Scientist: The target is a Campylobacter MmcQ/YjbR family DNA-binding protein: MMPVRKRVFSYIEEKFGSQGERIFDKHPEFAVFRHAKNRKWFAVFMRVDGGKLGLKSAHELEILNLKCKPDLAAILRDGDQILPAYHMNKKHWISVNLSSKIAPGQVEDLIDLSFELTR

The starting binder is a nanobody, numbered sequentially rather than by an antibody scheme: QVQLVESGGGMVQPGGSLRLSCAASGFTFSDYAMSWVRRAPGKGPEWVSYIFRILGIGLYADSVKGRFTISRDNAKNTLYLQMNSLKPEDTALYYCARILLFYRDPDYWGQGTQVTVSS

Predicted structure:
């Protein structure tokens, strides 16, 4: 079974031509995905303790930060699959919990939205 | 070949309801976001609604929010638009549109189905 991280990275690279950039010295596993032309961030991969995400578990989780419309973000946040953004503006960003049971197609839909919102 | 065939249009009085359908063939329907677009007499195209591939949430133009509901059945390769509380200004030719990139111009349109709202 392919790790969700690898599936997400492959999706972004194949569809948008963006490779994950490793720009965090203290967190080499974090990755930033940028538009080629304007260099804006449209996705940020991180590993974060669940406690820092407001969850009961202390397990490290994989998250993908994505830009989202504020109205949609409010509807999507469920405290499990879609969380308030970690380290990003919480009005315009969400954290997608890649360690949850979220369907891969739903993650891909949210990536597409973030890409368009940062175009 | 990509085909999009709209149906369900007709004449209805103000305040009435219609349900439009769009049958898709010639491509993997679940790989694409979809939109409804309308063209009123003598006017250019107006975006009405958008639906993600897998995520079950629709986006709407301000003029139709609360009255129209977009949905899809990926197993039946069918897109729907439930239109309630119809107004004379909703009179238009309604097109099913396939979207490759979010909020971009469609790459394929159907032939359209006419909706006429008048006394």
């Amino acid at each position: 079974m392919m790790p969700v991280r690898k599936r997400v990275f492959s999706y972004i690279e194949e569809k948008f031509g963006s490779q994950g950039e490793r720009i965090f010295d203290k967190h080499p596993e974090f990755a930033v995905f940028r538009h080629a032309k304007n260099r804006k961030w449209f996705a940020v991969f991180m590993r974060v303790d669940g406690g820092k995400l407001g969850l009961k578990s202390a397990h490290e989780l994989e998250i993908l930060n994505l830009k989202c419309k504020p109205d949609l973000a409010a509807i999507l946040r469920d405290g499990d699959q879609i969380l308030p953004a970690y380290h990003m503006n919480k009005k315009h960003w969400i954290s997608v919990n890649l360690s949850s049971k979220i369907a891969p197609g739903q993650v891909e839909d949210l990536i597409d939205l973030s890409f368009e919102l940062t175009r | 070949q990509v085909q999009l065939v709209e149906s369900g249009g007709g004449m209805v009085q103000p305040g009435g309801s219609l349900r439009l359908s769009c049958a898709a063939s010639g491509f993997t329907f679940s790989d694409y976001a979809m939109s409804w677009v309308r063209r009123a007499p003598g006017k250019g195209p107006e975006w009405v609604s958008y639906i993600f591939r897998i995520l079950g949430i629709g986006l709407y133009a301000d003029s139709v929010k609360g009255r129209f509901t977009i949905s899809r059945d990926n197993a039946k390769n069918t897109l729907y638009l439930q239109m309630n509380s119809l107004k004379p200004e909703d009179t238009a030719l309604y097109y099913c549109a396939r979207i490759l990139l979010f909020y971009r111009d469609p790459d394929y349109w159907g032939q359209g189905t006419q909706v006429t709202v008048s006394s």

Where do they meet?

Colleague: On a mostly helical target surface, where Leu72, Leu76, Leu110 and Leu113 lie beside acidic Glu108, Asp109, Asp112 and Glu116. The binder's CDR2 loop covers the leucines and Asp109, while CDR3 reaches Glu116. All structures, gains and losses here are computed estimates, not measurements.

Scientist: The binder's Arg104, in CDR3, has no stable target contact. Can R104G be regarded as beneficial?

Colleague: No, it is predicted to be detrimental, and no reliable pose emerges. Lost contacts don't explain this, though glycine may loosen the loop.

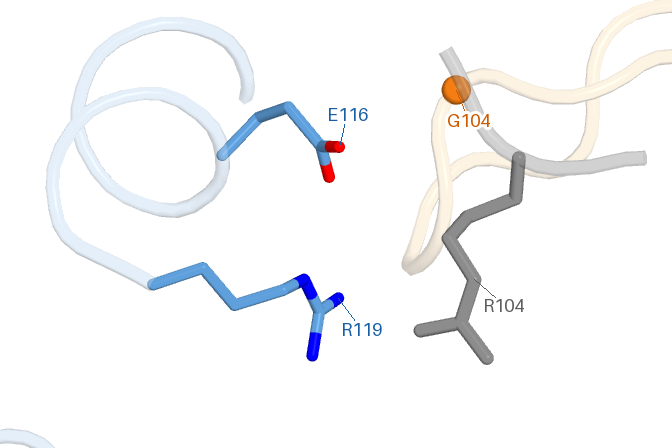
R104G near target Glu116 and Arg119, with the old side chain gray, the new orange and target residues blue. Each close-up shows one of several predicted models, with close polar atoms joined by dashes; the discussion ignores those that don't recur across predictions.

Scientist: In CDR2, Arg53 forms salt bridges with target Glu108 and Asp109 and hydrogen bonds to Gly105 and Asp109. Is R53M a gain-of-affinity mutation?

Colleague: No, predicted affinity falls sharply, and the pose is uncertain. Methionine probably suffers from having no charge to offer these acids.

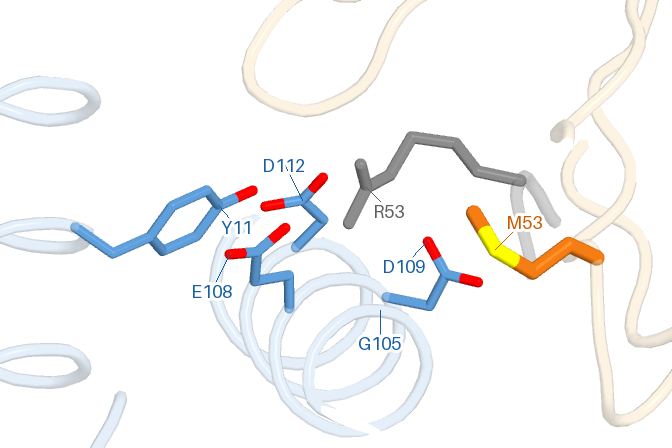
R53M near target Gly105, Glu108 and Asp109.

Scientist: R53S+I57N+Y103V changes that arginine, Ile57, which rests on target Leu72 and Leu76, and Tyr103, which meets target Glu116. Is this a poorer binder than the running best?

Colleague: Yes, a far poorer one in the predictions, with no dependable pose. Losing charge and nonpolar contact could both matter.

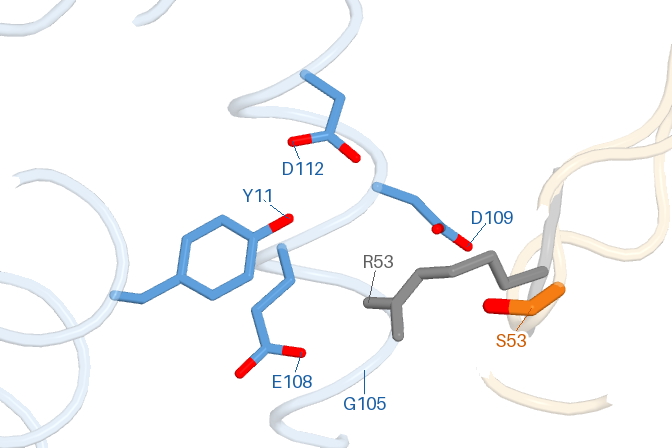
R53S, overlaid on the earlier pose, near target Glu108 and Asp109.

Scientist: The binder's Phe52 lies against target Leu72, Asp109 and Leu113, and its Phe102 and Tyr103 against Glu116. Does F52N+F102R+Y103G retain less affinity?

Colleague: Yes, it is expected to retain less, and its placement is unclear. Removing three aromatic rings probably costs packing, though their shares can't be separated.

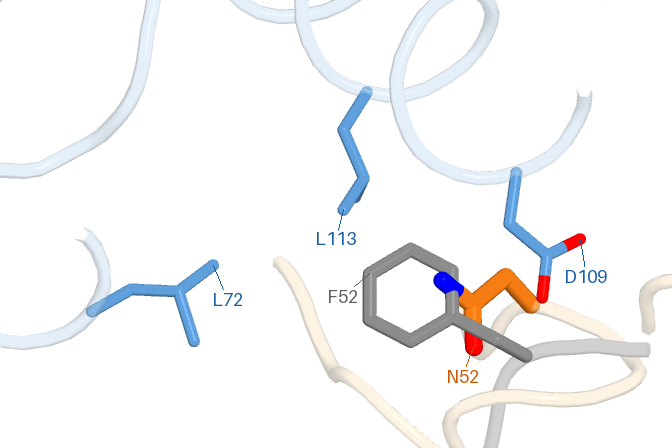
F52N near target Leu72, Asp109 and Leu113.

Scientist: Ala33, in CDR1, makes no consistent contact. Could A33Y weaken the interaction?

Colleague: Unlikely; it is predicted to strengthen it greatly, and becomes the running best. Tyr33 hydrogen bonds to target Asp109 and Asp112 and packs against the latter, apparently spanning a gap alanine cannot. The binder's Arg104 also gains a salt bridge to Glu116, while its Arg53 loses the bond to Gly105.

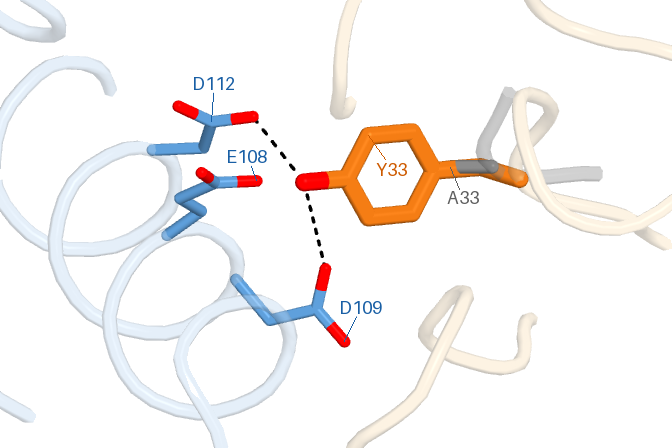
A33Y near target Asp109 and Asp112.

Scientist: Phe102, in CDR3, now leans on target Leu113. Could F102H give a tighter hold?

Colleague: No, the modelled hold is much looser, without a trustworthy pose. Histidine may be too polar for that leucine.

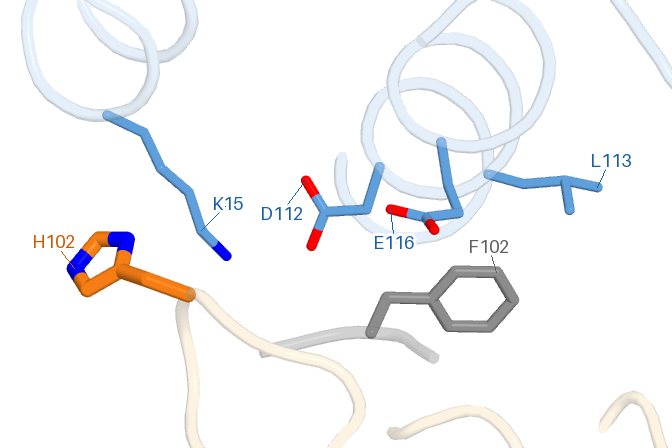
F102H, overlaid on the earlier pose, near target Leu113 and Glu116.

Scientist: F52W+L101T+F102W replaces both binder phenylalanines on target Leu113, plus Leu101, which grazes target Lys15. Can it be regarded as beneficial?

Colleague: No, it is computed to be strongly detrimental, and no clear pose results. The tryptophans may crowd the interface, but no mutation is isolated here.

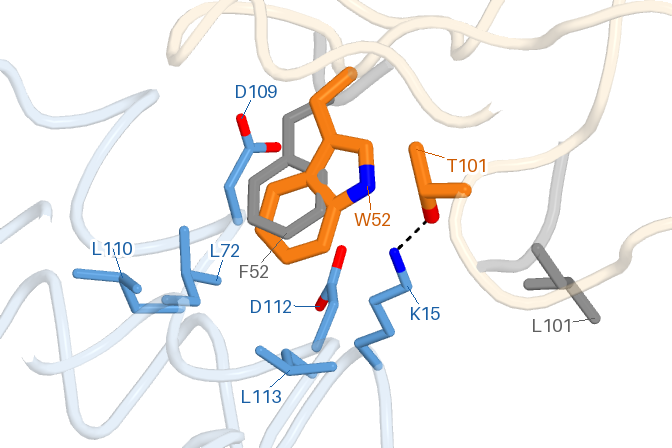
F52W+L101T near target Lys15, Leu72 and Leu113.

Scientist: Is F52I alone, replacing the ring on target Leu72, Asp109 and Leu113, a gain-of-affinity mutation?

Colleague: No, predicted affinity drops steeply and the pose is unresolved. Nonpolar character seems insufficient; the flat ring's shape probably matters.

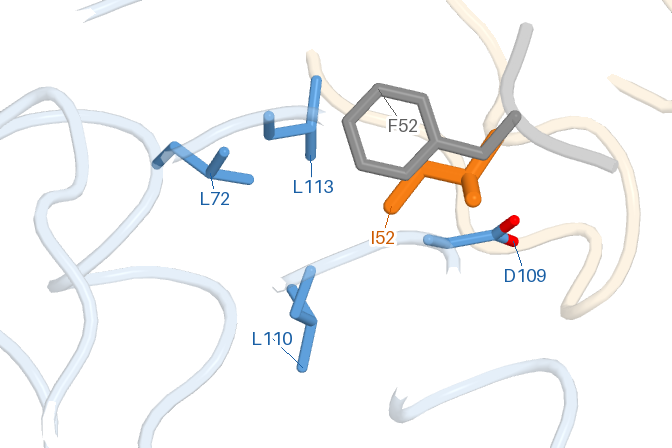
F52I near target Leu72, Asp109 and Leu113.

Scientist: F102D swaps the ring on target Leu113 for an acid. Is this variant a poorer binder?

Colleague: Yes, it is predicted to be far poorer, with no convincing placement. Aspartate likely gives up packing and repels target Asp112 and Glu116.

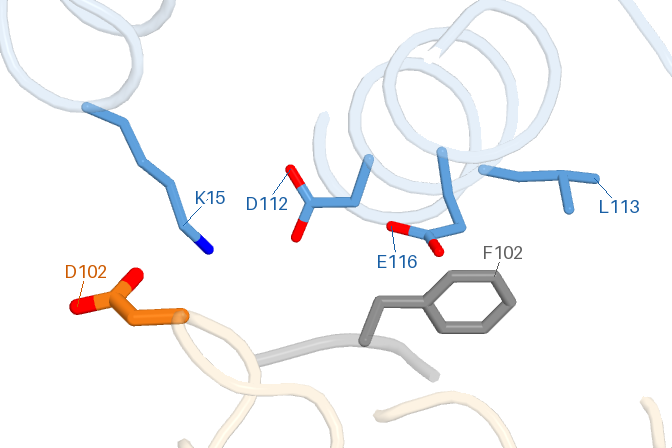
F102D, overlaid on the earlier pose, near target Asp112, Leu113 and Glu116.

Scientist: Does F102P, at that same contact with Leu113, retain less affinity?

Colleague: No, it is expected to hold more, and joins A33Y in the running best. Pro102 sits against target Asp112, Leu113 and Glu116. The binder's Leu101 now reaches target Phe16 and Asp112, and Arg53 regains its Gly105 bond. Proline's compact, rigid ring may settle CDR3 closer to the helix.

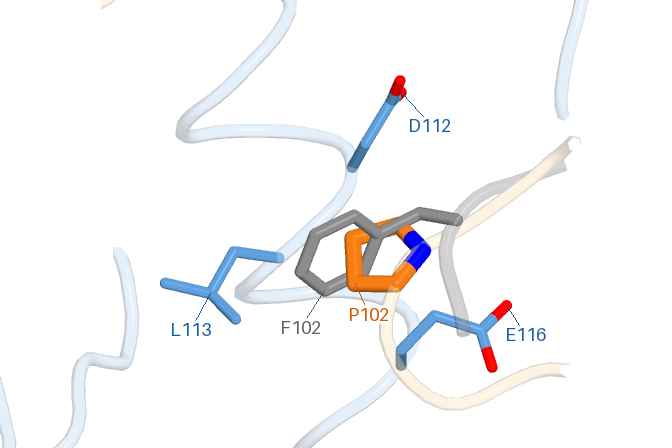
F102P near target Asp112, Leu113 and Glu116.

Scientist: The binder's Arg53 pairs with Glu108 and Asp109, and its Arg104 with Glu116. Its Leu55 touches target Leu76, Gln106, Asp109 and Leu110. Could R53Q+L55W+R104T weaken the interaction?

Colleague: Yes, a large weakening is predicted. Gln53 hydrogen bonds to Asp109, Trp55 extends to target Ile82 and Ile102, and Thr104 only brushes Glu116. Losing both arginines' salt bridges may outweigh the additions, which include a bridge from framework Lys65 to target Asp71.

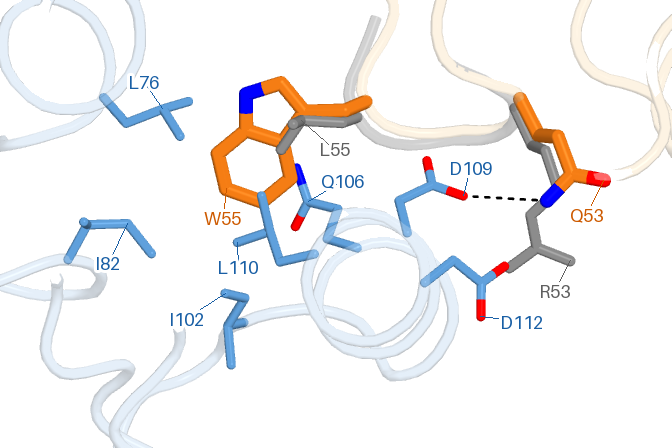
R53Q+L55W near target Leu76, Ile82, Ile102 and Asp109.

Scientist: In CDR2, Ile54 covers target Gly105 and Gln106. In CDR3, Leu101 meets target Phe16, Asp112 and Glu116, while Tyr103 now hydrogen bonds to target Lys69 and touches Leu113 and Leu117. Could I54W+L101F+Y103E give a tighter hold?

Colleague: Yes, the modelled hold is tighter, and all three carry forward. Trp54 keeps isoleucine's contacts, Phe101 lies on target Lys15, Phe16 and Glu116, and Glu103 forms a salt bridge with Lys69. The binder's Arg53 trades Gly105 and Glu108 for a bridge to Asp112. Aromatic packing and charge pairing may both help, but no single mutation can be credited.

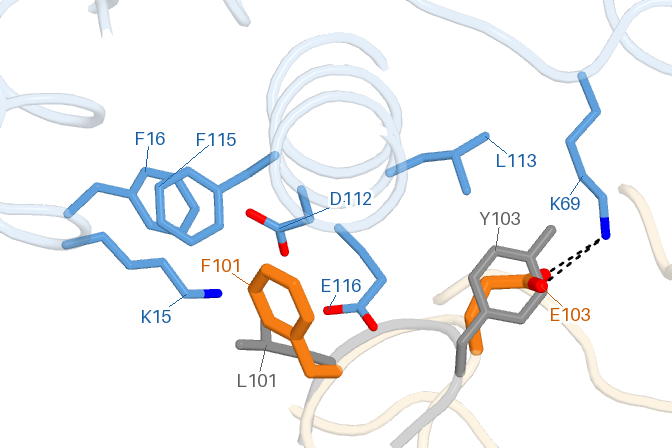
L101F+Y103E near target Lys15, Phe16, Lys69 and Glu116.

Scientist: The binder's Tyr33 hydrogen bonds to and packs against Asp109 and Asp112. Is Y33R a gain-of-affinity mutation?

Colleague: No, computed affinity is greatly reduced. Arg33 hardly reaches Asp112, the pose shifts, and the binder's Phe52 leaves Leu72. Positive charge apparently cannot replace a well-placed ring and hydroxyl, even among acids.

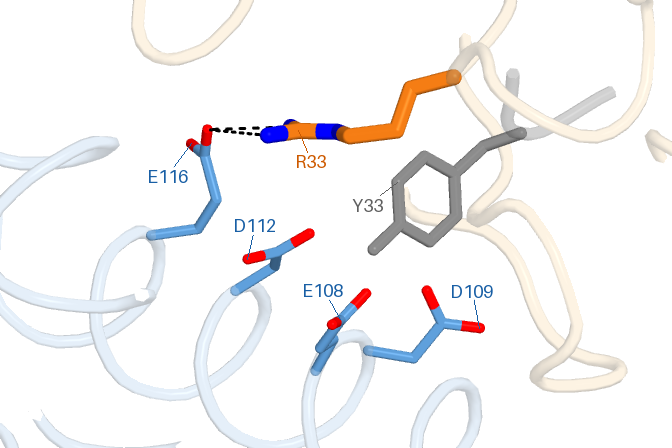
Y33R near target Asp109 and Asp112.

Scientist: F101D removes the ring on target Lys15, Phe16 and Glu116. Is this variant a poorer binder?

Colleague: Yes, much poorer by prediction. Asp101 forms a salt bridge with Lys15 but loses the packing, as do the binder's Glu103 on Lys69 and Arg104 on Glu116. This spot seems to need nonpolar bulk more than a charge pair.

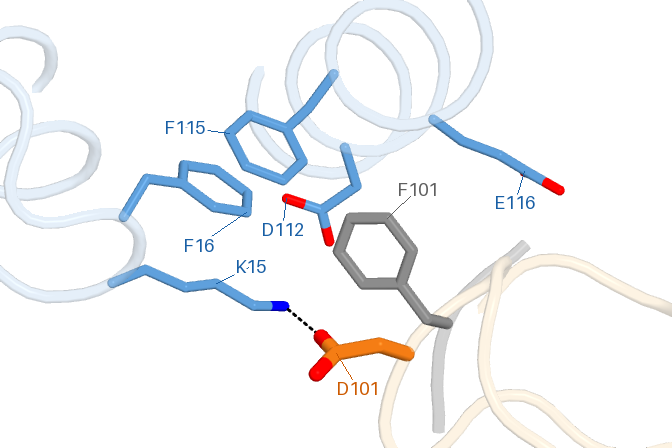
F101D near target Lys15, Phe16 and Glu116.

Scientist: The binder's Phe52 covers target Leu72, Asp109 and Leu113, its Leu59 skims Lys69 and Leu72, and its Pro102 rests on Asp112 and Leu113. Does F52M+L59W+P102H retain less affinity?

Colleague: Yes, far less is expected. The binder shifts: Met52 lacks the Leu72 contact, Trp59 meets Leu113, His102 turns to target Lys15, and Tyr33 loses its bond to Asp109. Together, the mutations probably disrupt the central fit.

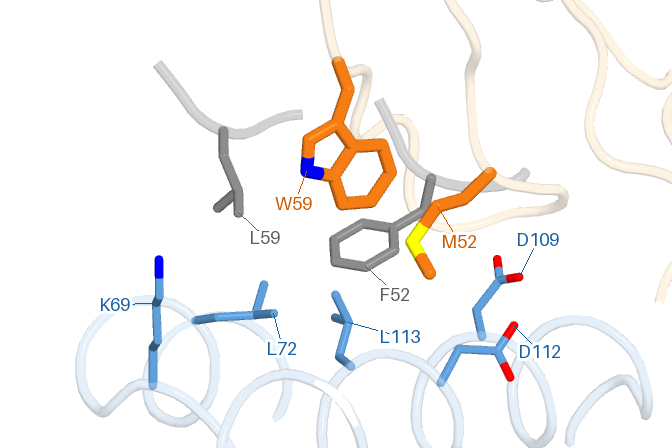
F52M+L59W near target Leu72, Asp109 and Leu113.

Scientist: Could P102M, replacing the proline against target Asp112 and Leu113, weaken the interaction?

Colleague: Yes, it is predicted to weaken it severely. Met102 merely grazes target Glu116, and the binder's Tyr33 and Glu103 lose some packing. A flexible chain, although nonpolar, probably cannot hold the loop as proline does.

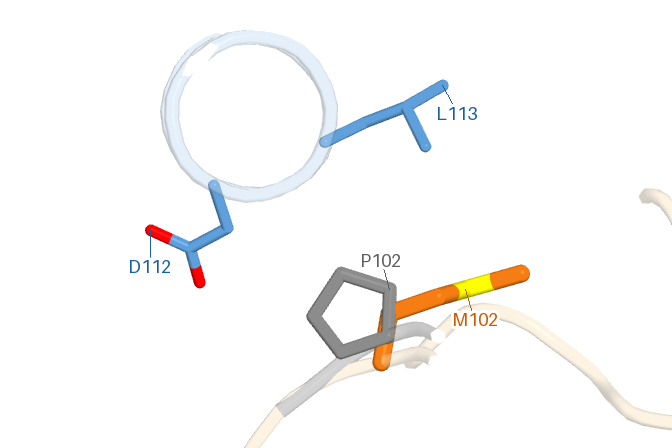
P102M near target Asp112 and Leu113.

Scientist: Y33S+L59V+R104Q alters the tyrosine bonded to target Asp109 and Asp112, the leucine skimming Lys69 and Leu72, and the arginine paired with Glu116. Could it give a tighter hold?

Colleague: No, the predicted hold is far looser, with no settled pose. Serine is probably too short and glutamine lacks the charge, though the blame can't be divided.

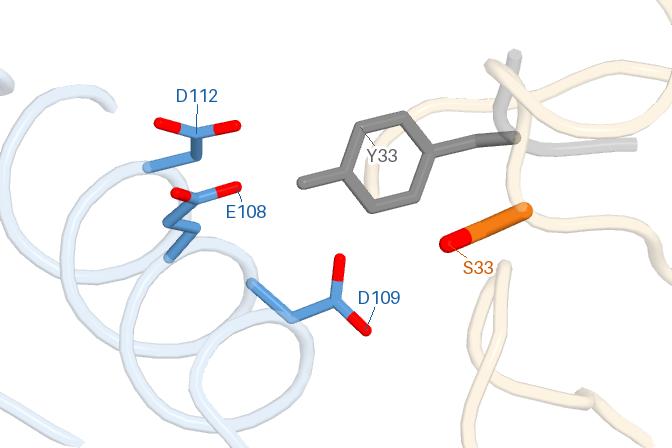
Y33S near target Glu108, Asp109 and Asp112.

Scientist: Which variant is best overall?

Colleague: The one carrying A33Y+I54W+L101F+F102P+Y103E, predicted to bind far better than the start, with a confidently modelled interface: QVQLVESGGGMVQPGGSLRLSCAASGFTFSDYYMSWVRRAPGKGPEWVSYIFRWLGIGLYADSVKGRFTISRDNAKNTLYLQMNSLKPEDTALYYCARILFPERDPDYWGQGTQVTVSS

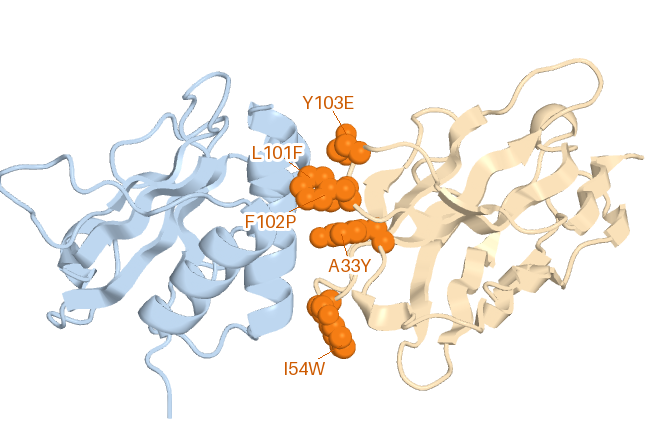
The final complex, with the target pale blue, the binder pale orange and side chains differing from the start as orange spheres.

Scientist: What does this target want from a binder?

Colleague: The predictions favor surrounding target Asp109 and Asp112 with a tyrosine at binder position 33 and an arginine at 53, while the backbone of 53 to 55 hydrogen bonds to Asp109. They favor phenylalanine at 52 on the target's leucines, accompanied by the binder's Leu55 and Ile57, though those two are never changed alone.

In CDR3, they favor nonpolar bulk at 101, proline at 102 and arginine at 104, facing target Glu116. The binder's Trp54 and Glu103 fit too, with support only as part of a combination.

They disfavor removing those arginines, reshaping Phe52, replacing Tyr33 with arginine, putting aspartate at 101 or 102, or putting histidine or methionine at 102. A new salt bridge does not appear to make up for lost packing.